The target is an LmbE family protein.

Target sequence: MANVVVFAPHPDDETLGCGATLLKHLAKGDQVSWVIVTRMTEQMGFDAERQAKRQAEIEQVAEAYGFHHVFELGFPVAELDRVAMKDLVGACSEVIQQTQANVLYLPYRGDAHSDHAYVYDAVSACTKNFRYPSVRSVRVYETLSETGFGLNTQDTGFHPNLWVDVTDFLSRKIELMAYFESEMANHPFPRSEASLRALAVLRGAQIQTEAAEAFMSVKEVEV

Starting minibinder sequence: MSEPAFNLAFSLFRFRLRQAVERGESTEEILEEAIRYFRENGEEARLRELRRRFRRFLERFRRR

This is the structural model for those sequences.
Amino acid sequence: MANVVVFAPHPDDETLGCGATLLKHLAKGDQVSWVIVTRMTEQMGFDAERQAKRQAEIEQVAEAYGFHHVFELGFPVAELDRVAMKDLVGACSEVIQQTQANVLYLPYRGDAHSDHAYVYDAVSACTKNFRYPSVRSVRVYETLSETGFGLNTQDTGFHPNLWVDVTDFLSRKIELMAYFESEMANHPFPRSEASLRALAVLRGAQIQTEAAEAFMSVKEVEV
Amino acid sequence: MSEPAFNLAFSLFRFRLRQAVERGESTEEILEEAIRYFRENGEEARLRELRRRFRRFLERFRRR
Repeated sequence: MANVVVFAPHPDDETLGCGATLLKHLAKGDQVSWVIVTRMTEQMGFDAERQAKRQAEIEQVAEAYGFHHVFELGFPVAELDRVAMKDLVGACSEVIQQTQANVLYLPYRGDAHSDHAYVYDAVSACTKNFRYPSVRSVRVYETLSETGFGLNTQDTGFHPNLWVDVTDFLSRKIELMAYFESEMANHPFPRSEASLRALAVLRGAQIQTEAAEAFMSVKEVEV
Repeated sequence: MSEPAFNLAFSLFRFRLRQAVERGESTEEILEEAIRYFRENGEEARLRELRRRFRRFLERFRRR
């Protein structure tokens, strides 16, 4: 049994990037904690009704997955550049220590949305084994609507080195993504059922399975 | 207290409450510790709401 912690800058990033893998962890008896780093704010144009709807979606998704713990950190969405890094690192550090996290999932630093880079930097600061001895695996996920849209020319790109066979979990991932009603739309919208299936099929083809999710493993401790 | 500090503390107390339920341990001491913590950190106006939210959270895990 492993303690798995997934860091999502926004609710849905975890499902887009590793939803089928998280379902596979849960099916194996691993404990999965969902860390939601940001929240919608009135200042960013999200009225109270929209915020309440998102809160309901978060609760429904957590129940539908069977996540063991949900940590809502509540930093302001799209404003992580205005948050003191020590506060963001401190919050991530506390979660990793309290959960005794073994496996960390975090967003790709090169993603188009700036919140992804800040979350990557904060979580990656919490991985030195003399401070976080429980951490055995640090895995970076891709996000359909973000990873392919990054324009930083010094970014080396998302180059996976870890594939997870999710053949038995892809349909359930699609169902869970639909709980985030406002985030999905028909092809050619990047967050479409067609795009999610196409990515999983492509990643599966790379390892001769029907479907896979791909990761950049940036730290693995073999014990 | 700041919004992020509040939210982290709230999430950590929920984590501890669920662990206590899973282990068959008392949740009342943790609940009172949580309420005391928020009172001491300037959240007196929200204590009744917080107690209600923590108790509602616990009810989700005590059903069969």

All structures and effects described here are computed predictions, and none has been checked by experiment.

## Trial 1: M1P

The binder's first residue, M1, lies in a loop and makes no lasting contact with the target. The predicted outcome of M1P is a large gain in binding, and this variant becomes the current lead.

P1 makes no lasting contact either, but the interface shifts elsewhere. Binder R53 gains a salt bridge to target E59, binder E49 comes near that same negative charge, and binder R14 and R18 lose hydrogen bonds to the backbone of target V70 and F67, respectively. Proline may stiffen the chain ahead of helix 1, although the contacts do not clearly explain so large a gain.

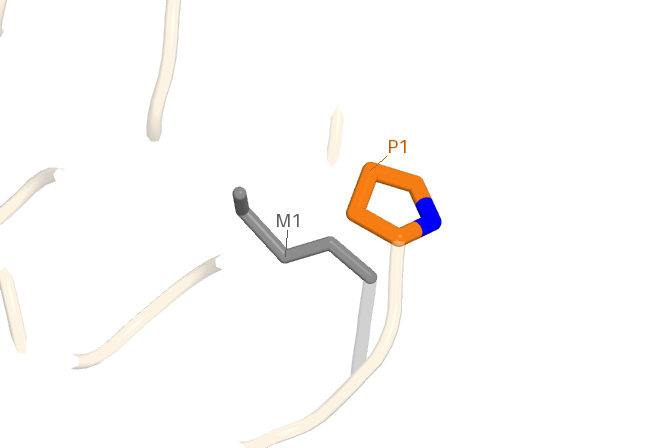
M1P, with no target residue near enough to draw; close-ups show the old side chain in gray, the new one in orange and target residues in blue. Dashes in these pictures mark polar contacts in a single prediction; the text goes by what most predictions agree on, which may be fewer bonds.

## Trial 2: R14E

R14, in helix 1 of the binder, only grazes target V70 and E72, and R14E reverses its charge. Bearing this substitution, the binder is predicted to bind with about the same strength, so the current lead is retained.

E14 rests against target H69, while binder R53 and E49 no longer engage target E59. Tolerance of a charge reversal suggests that the arginine contributes little here.

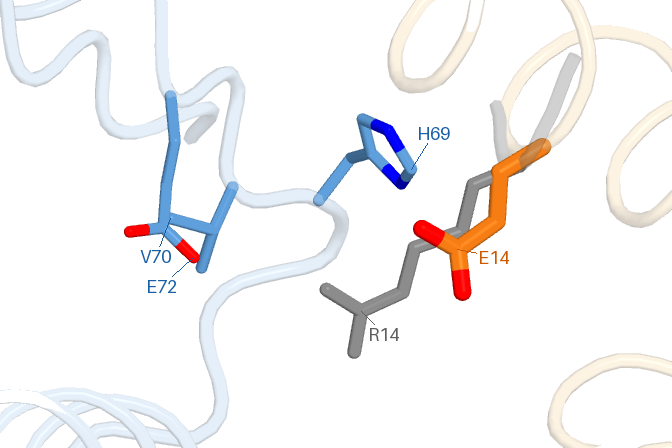
R14E beside target H69, V70 and E72.

## Trial 3: F15H

Binder F15 extends from helix 1 to sit among target H69, F71, Q98 and T99. For the F15H variant, the predicted strength of binding shrinks sharply, and F15 stays.

The variant cannot be placed reliably on the target, so its contacts are unknown. Histidine is smaller and more polar than phenylalanine, and is probably a poor partner for the ring of target F71 and the methyl group of T99.

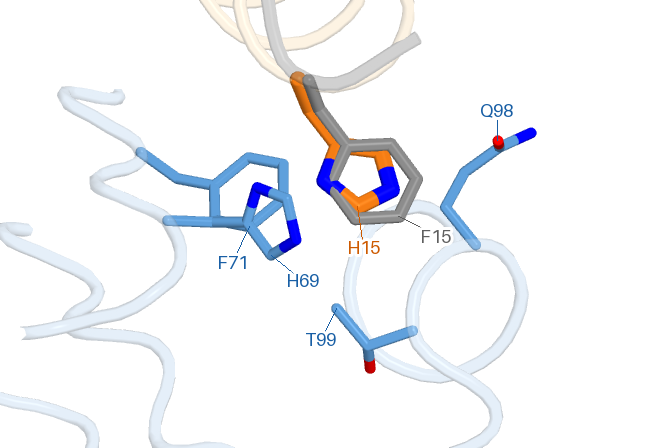
F15H with target H69, F71, Q98 and T99.

## Trial 4: P1M and R18K

P1M restores methionine at a position with no lasting target contact, while R18K shortens a helix 1 side chain that brushes target H68. The pair is predicted to be unfavorable for binding and is not kept.

M1 again finds no steady partner, and K18 hydrogen-bonds to the backbone of target H68. Binder E3 regains a salt bridge to target R39 seen in the starting design, while binder R53 and E49 disengage from target E59. This partial reversal of trial 1 points toward the missing proline, but the effect of K18 cannot be separated from it.

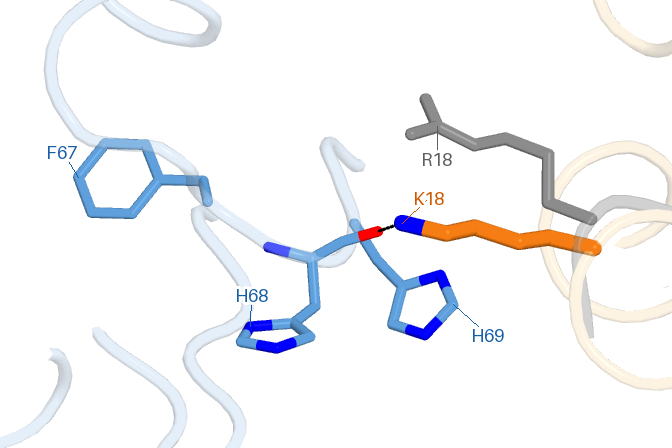
R18K near target F67, H68 and H69.

## Trial 5: F15W

F15W puts a larger aromatic ring where binder F15 meets target H69, F71, Q98 and T99. Modelling it suggests much poorer binding, and the current lead stands.

W15 touches the same target residues, and binder S11 gains a backbone hydrogen bond with target H69. However, binder L12 loses its packing against target E94, and the salt bridge from binder R53 to target E59 disappears. The bulkier ring plausibly changes how the whole binder sits, so preserving local contacts need not preserve the fit.

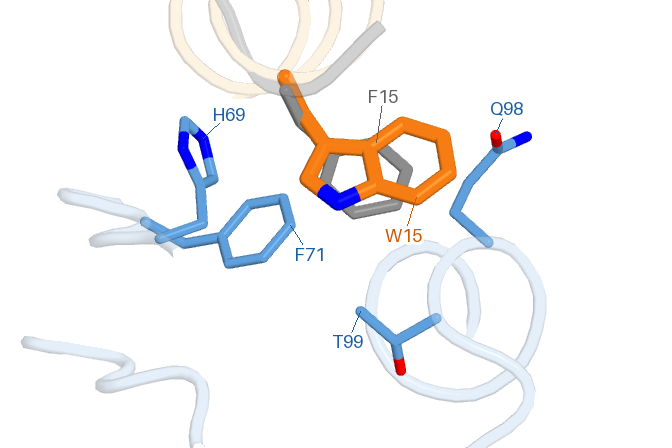
F15W among target H69, F71, Q98 and T99.

## Trial 6: R18Q

R18Q replaces the binder arginine that lightly touches target H68 with a neutral amide. The computed outcome is a gain in binding, and R18Q joins M1P in the current lead.

Q18 makes only glancing contact with target H68 and H69, so no strong new interaction accounts for the gain. A shorter, uncharged side chain may simply be easier to accommodate beside these histidines.

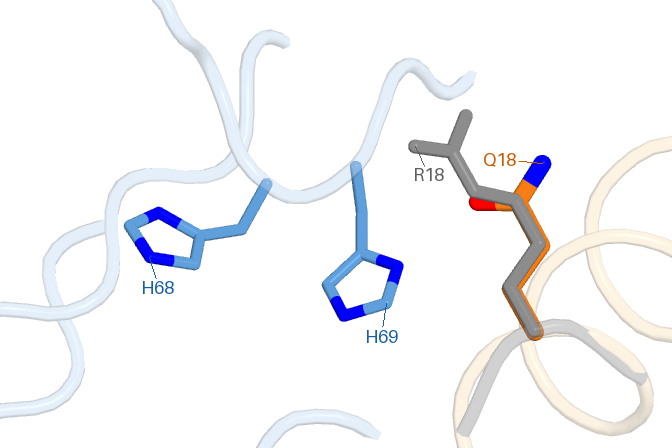
R18Q next to target H68 and H69.

## Trial 7: R14M and Q19E

Both substitutions lie in binder helix 1, where R14 skims target V70 and E72 and Q19 just reaches target H69. Bearing R14M and Q19E, the binder is predicted to bind more strongly, and both are carried forward.

M14 has no persistent target contact. E19 hydrogen-bonds to target H69 and lies against it, and binder Q18 now packs there too. A carboxylate is a good acceptor for a histidine NH, which makes Q19E an appealing explanation, but neither substitution is tested alone.

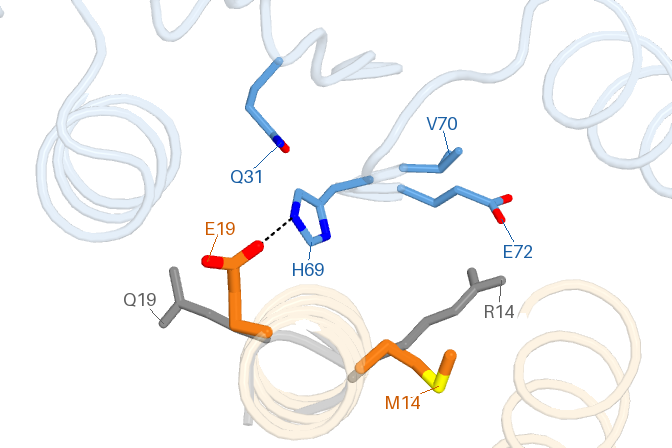
Q19E and R14M with target Q31, H69, V70 and E72.

## Trial 8: S11D

Binder S11, in helix 1, lies against target F71 and hydrogen-bonds to the backbone of target E72. For the S11D variant, the modelled strength of binding falls steeply, so serine is retained.

D11 keeps both kinds of contact and adds packing against target E72. Elsewhere, binder L12 parts from target E94, and binder R60 loses its salt bridge to target E63. A likely cost is the confinement of a negative charge between an aromatic ring and an acidic residue.

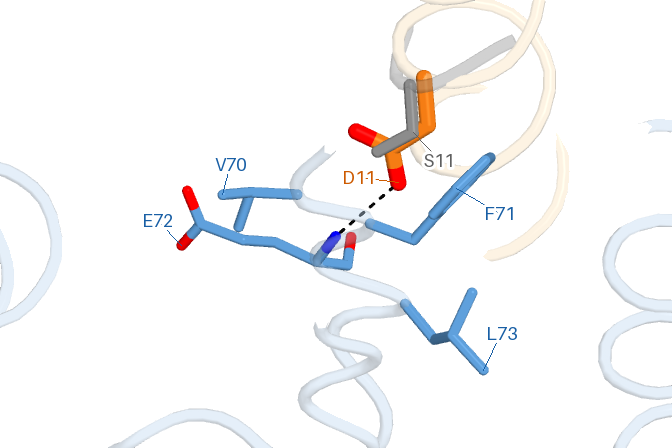
S11D alongside target V70, F71, E72 and L73.

## Trial 9: F15H and R56Y

F15H alters the binder ring that contacts target H69, F71, Q98 and T99, while R56Y replaces a helix 3 arginine that forms a salt bridge with target E63. The combination is predicted to be strongly unfavorable and is discarded.

No dependable bound arrangement emerges. F15H alone has a similar effect in trial 3 and could account for this loss, so little can be concluded about R56Y.

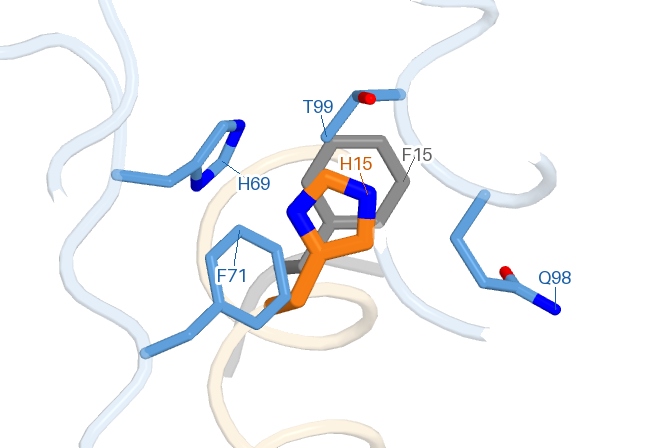
F15H shown with target H69, F71, Q98 and T99.

## Trial 10: S11G

S11G removes the side chain of the binder serine that touches target F71 and bonds to the backbone of target E72. The calculation suggests poorer binding, and the current lead is unchanged.

G11 only brushes target V70 and F71, the hydrogen bond is gone, and binder L12 no longer packs against target E94. Glycine also tends to destabilize helices. Together with the larger loss for aspartate, this suggests that the site suits a small, neutral side chain able to donate a hydrogen bond.

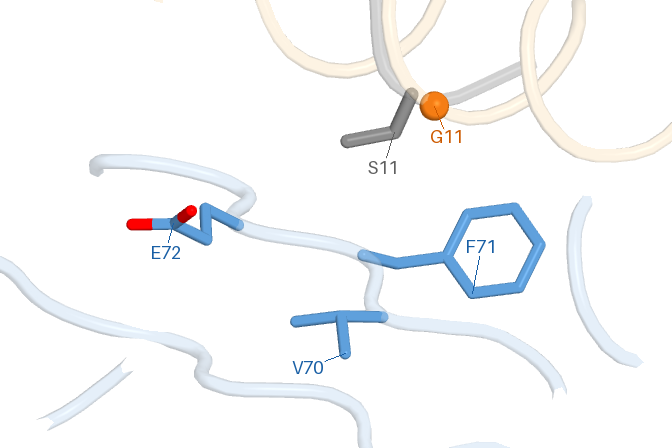
S11G near target V70, F71 and E72.

## Trial 11: R53Y

Binder R53, in helix 3, forms salt bridges with target E59 and E72. The expected outcome of R53Y is a loss of binding, and arginine stays.

Y53 hydrogen-bonds to target Q55 and E59 and rests against the latter. Binder R56 picks up a salt bridge to target E59, while binder R60 loses its bridge to target E63. On this acidic surface, neutral hydrogen bonds apparently do not make up for the lost charge pairing.

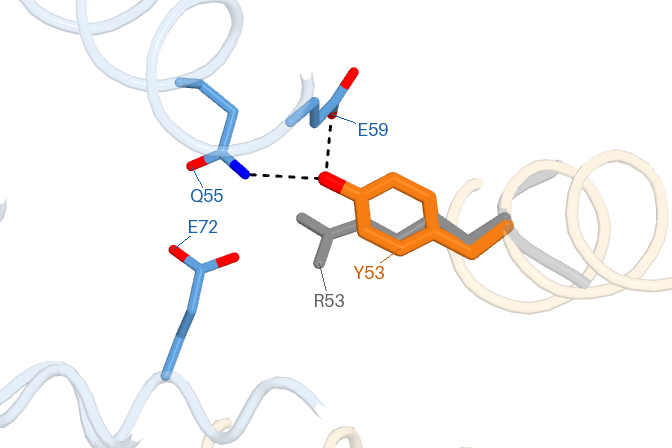
R53Y with target Q55, E59 and E72.

## Trial 12: S11D and F15G

S11D adds a charge where the binder meets target F71 and the E72 backbone, and F15G removes the ring seated among target H69, F71, Q98 and T99. Bearing both, the binder is predicted to bind far less strongly, and neither is kept.

Its position on the target becomes uncertain. S11D is already damaging alone, and removing the ring probably compounds the harm, although their shares cannot be assigned.

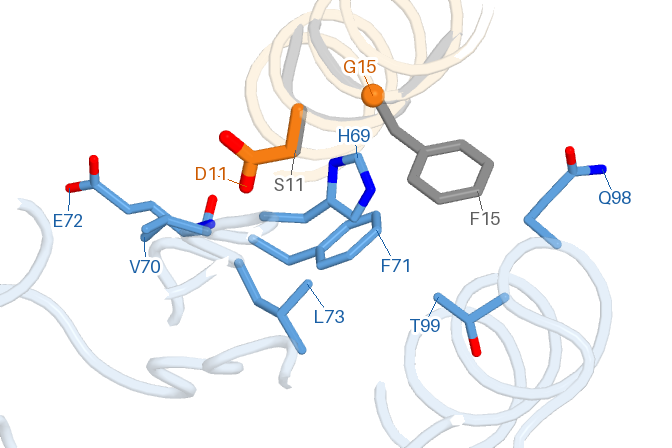
S11D and F15G, laid onto the earlier design's pose, with target H69, V70, F71, E72, L73, Q98 and T99.

## Trial 13: F6I and Q18K

In binder helix 1, F6 has no lasting target contact, whereas Q18 packs against target H69 and hydrogen-bonds to it. Together, F6I and Q18K are computed to be highly unfavorable, and the current lead is retained.

I6 has no steady contact either, and K18 takes over the interactions with target H69. Binder E19, however, loses its hold on that histidine and bonds to target H68 instead. Lysine may displace its neighbor, or isoleucine may disturb the binder's own structure; this trial cannot distinguish the two.

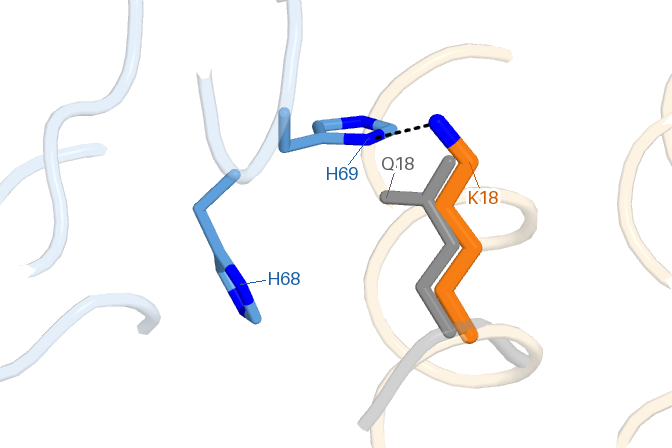
Q18K beside target H68 and H69.

## Trial 14: E19Y

E19Y substitutes an aromatic ring for the binder glutamate that lies against target H69 and hydrogen-bonds to it. Modelling suggests poorer binding, so E19 stays.

Y19 scarcely reaches target H69, binder Q18 loses its packing there, and binder R53 loses its salt bridge to target E59. Because this substitution is made alone, it strengthens the inference that the glutamate–histidine contact is useful.

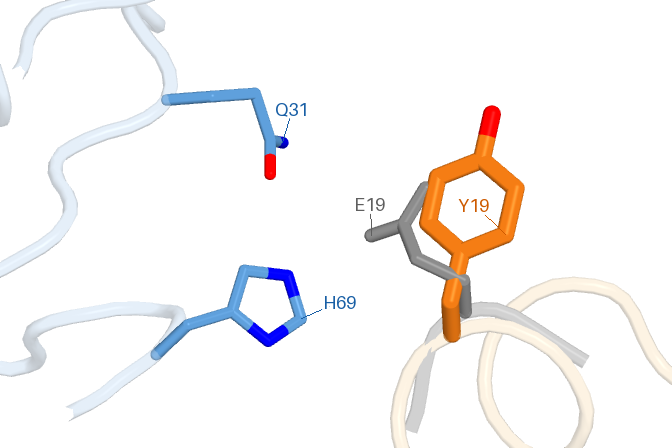
E19Y with target Q31 and H69.

## Trial 15: Q18Y and R60K

Binder Q18 bonds to and rests on target H69, while binder R60, in helix 3, packs against target E63 and forms a salt bridge with it. For the variant with Q18Y and R60K, the predicted strength of binding shrinks, and neither is adopted.

Y18 still lies against target H69 but lacks the hydrogen bond, and K60 hardly meets target E63. Binder L12 also loses its packing on target E94. Either weakened polar contact could contribute to the loss.

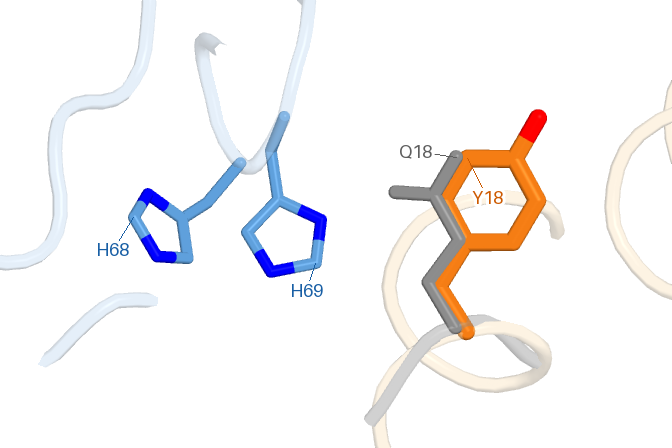
Q18Y near target H68 and H69.

## What the target wants from a binder

The best design carries M1P, R14M, R18Q and Q19E. It is predicted to bind far better than the starting design, with a confidently modelled interface.

Final sequence: PSEPAFNLAFSLFMFRLQEAVERGESTEEILEEAIRYFRENGEEARLRELRRRFRRFLERFRRR

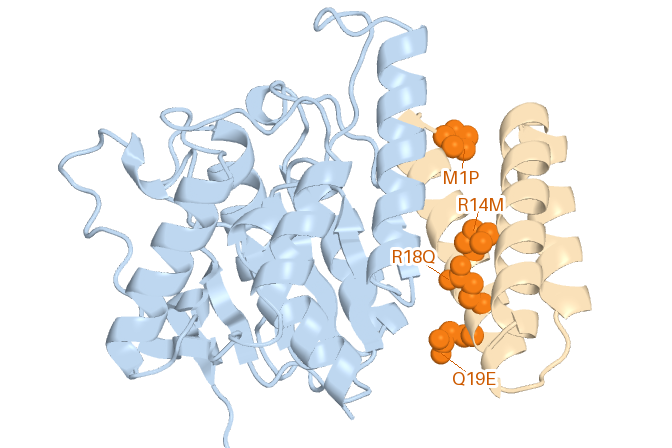
The whole final complex, with the target in pale blue, the binder in pale orange and side chains that differ from the start as orange spheres.

The predictions favor a binder whose helix 1 fits closely around target F71. Binder position 15 does best with phenylalanine, as both the more polar histidine and the larger tryptophan fare much worse. Position 11 favors serine, bonded to the backbone of target E72, over aspartate or glycine. Binder P4, N7, L8 and L12 extend this surface, although their preferences are untested.

Beside target H69, the predictions favor neutral glutamine at binder position 18 and glutamate at 19. Arginine at 18 and tyrosine at 19 are best avoided, while the evidence against lysine or tyrosine at 18 comes only from paired substitutions.

Opposite the target's acidic E59, E63 and E72, the favored design presents R52, R53, R56 and R60 from helix 3. Positive charge appears worth keeping here, though only R53 is tested alone. Finally, binder position 14 seems tolerant, whereas position 1 favors proline over methionine despite making no lasting contact with the target.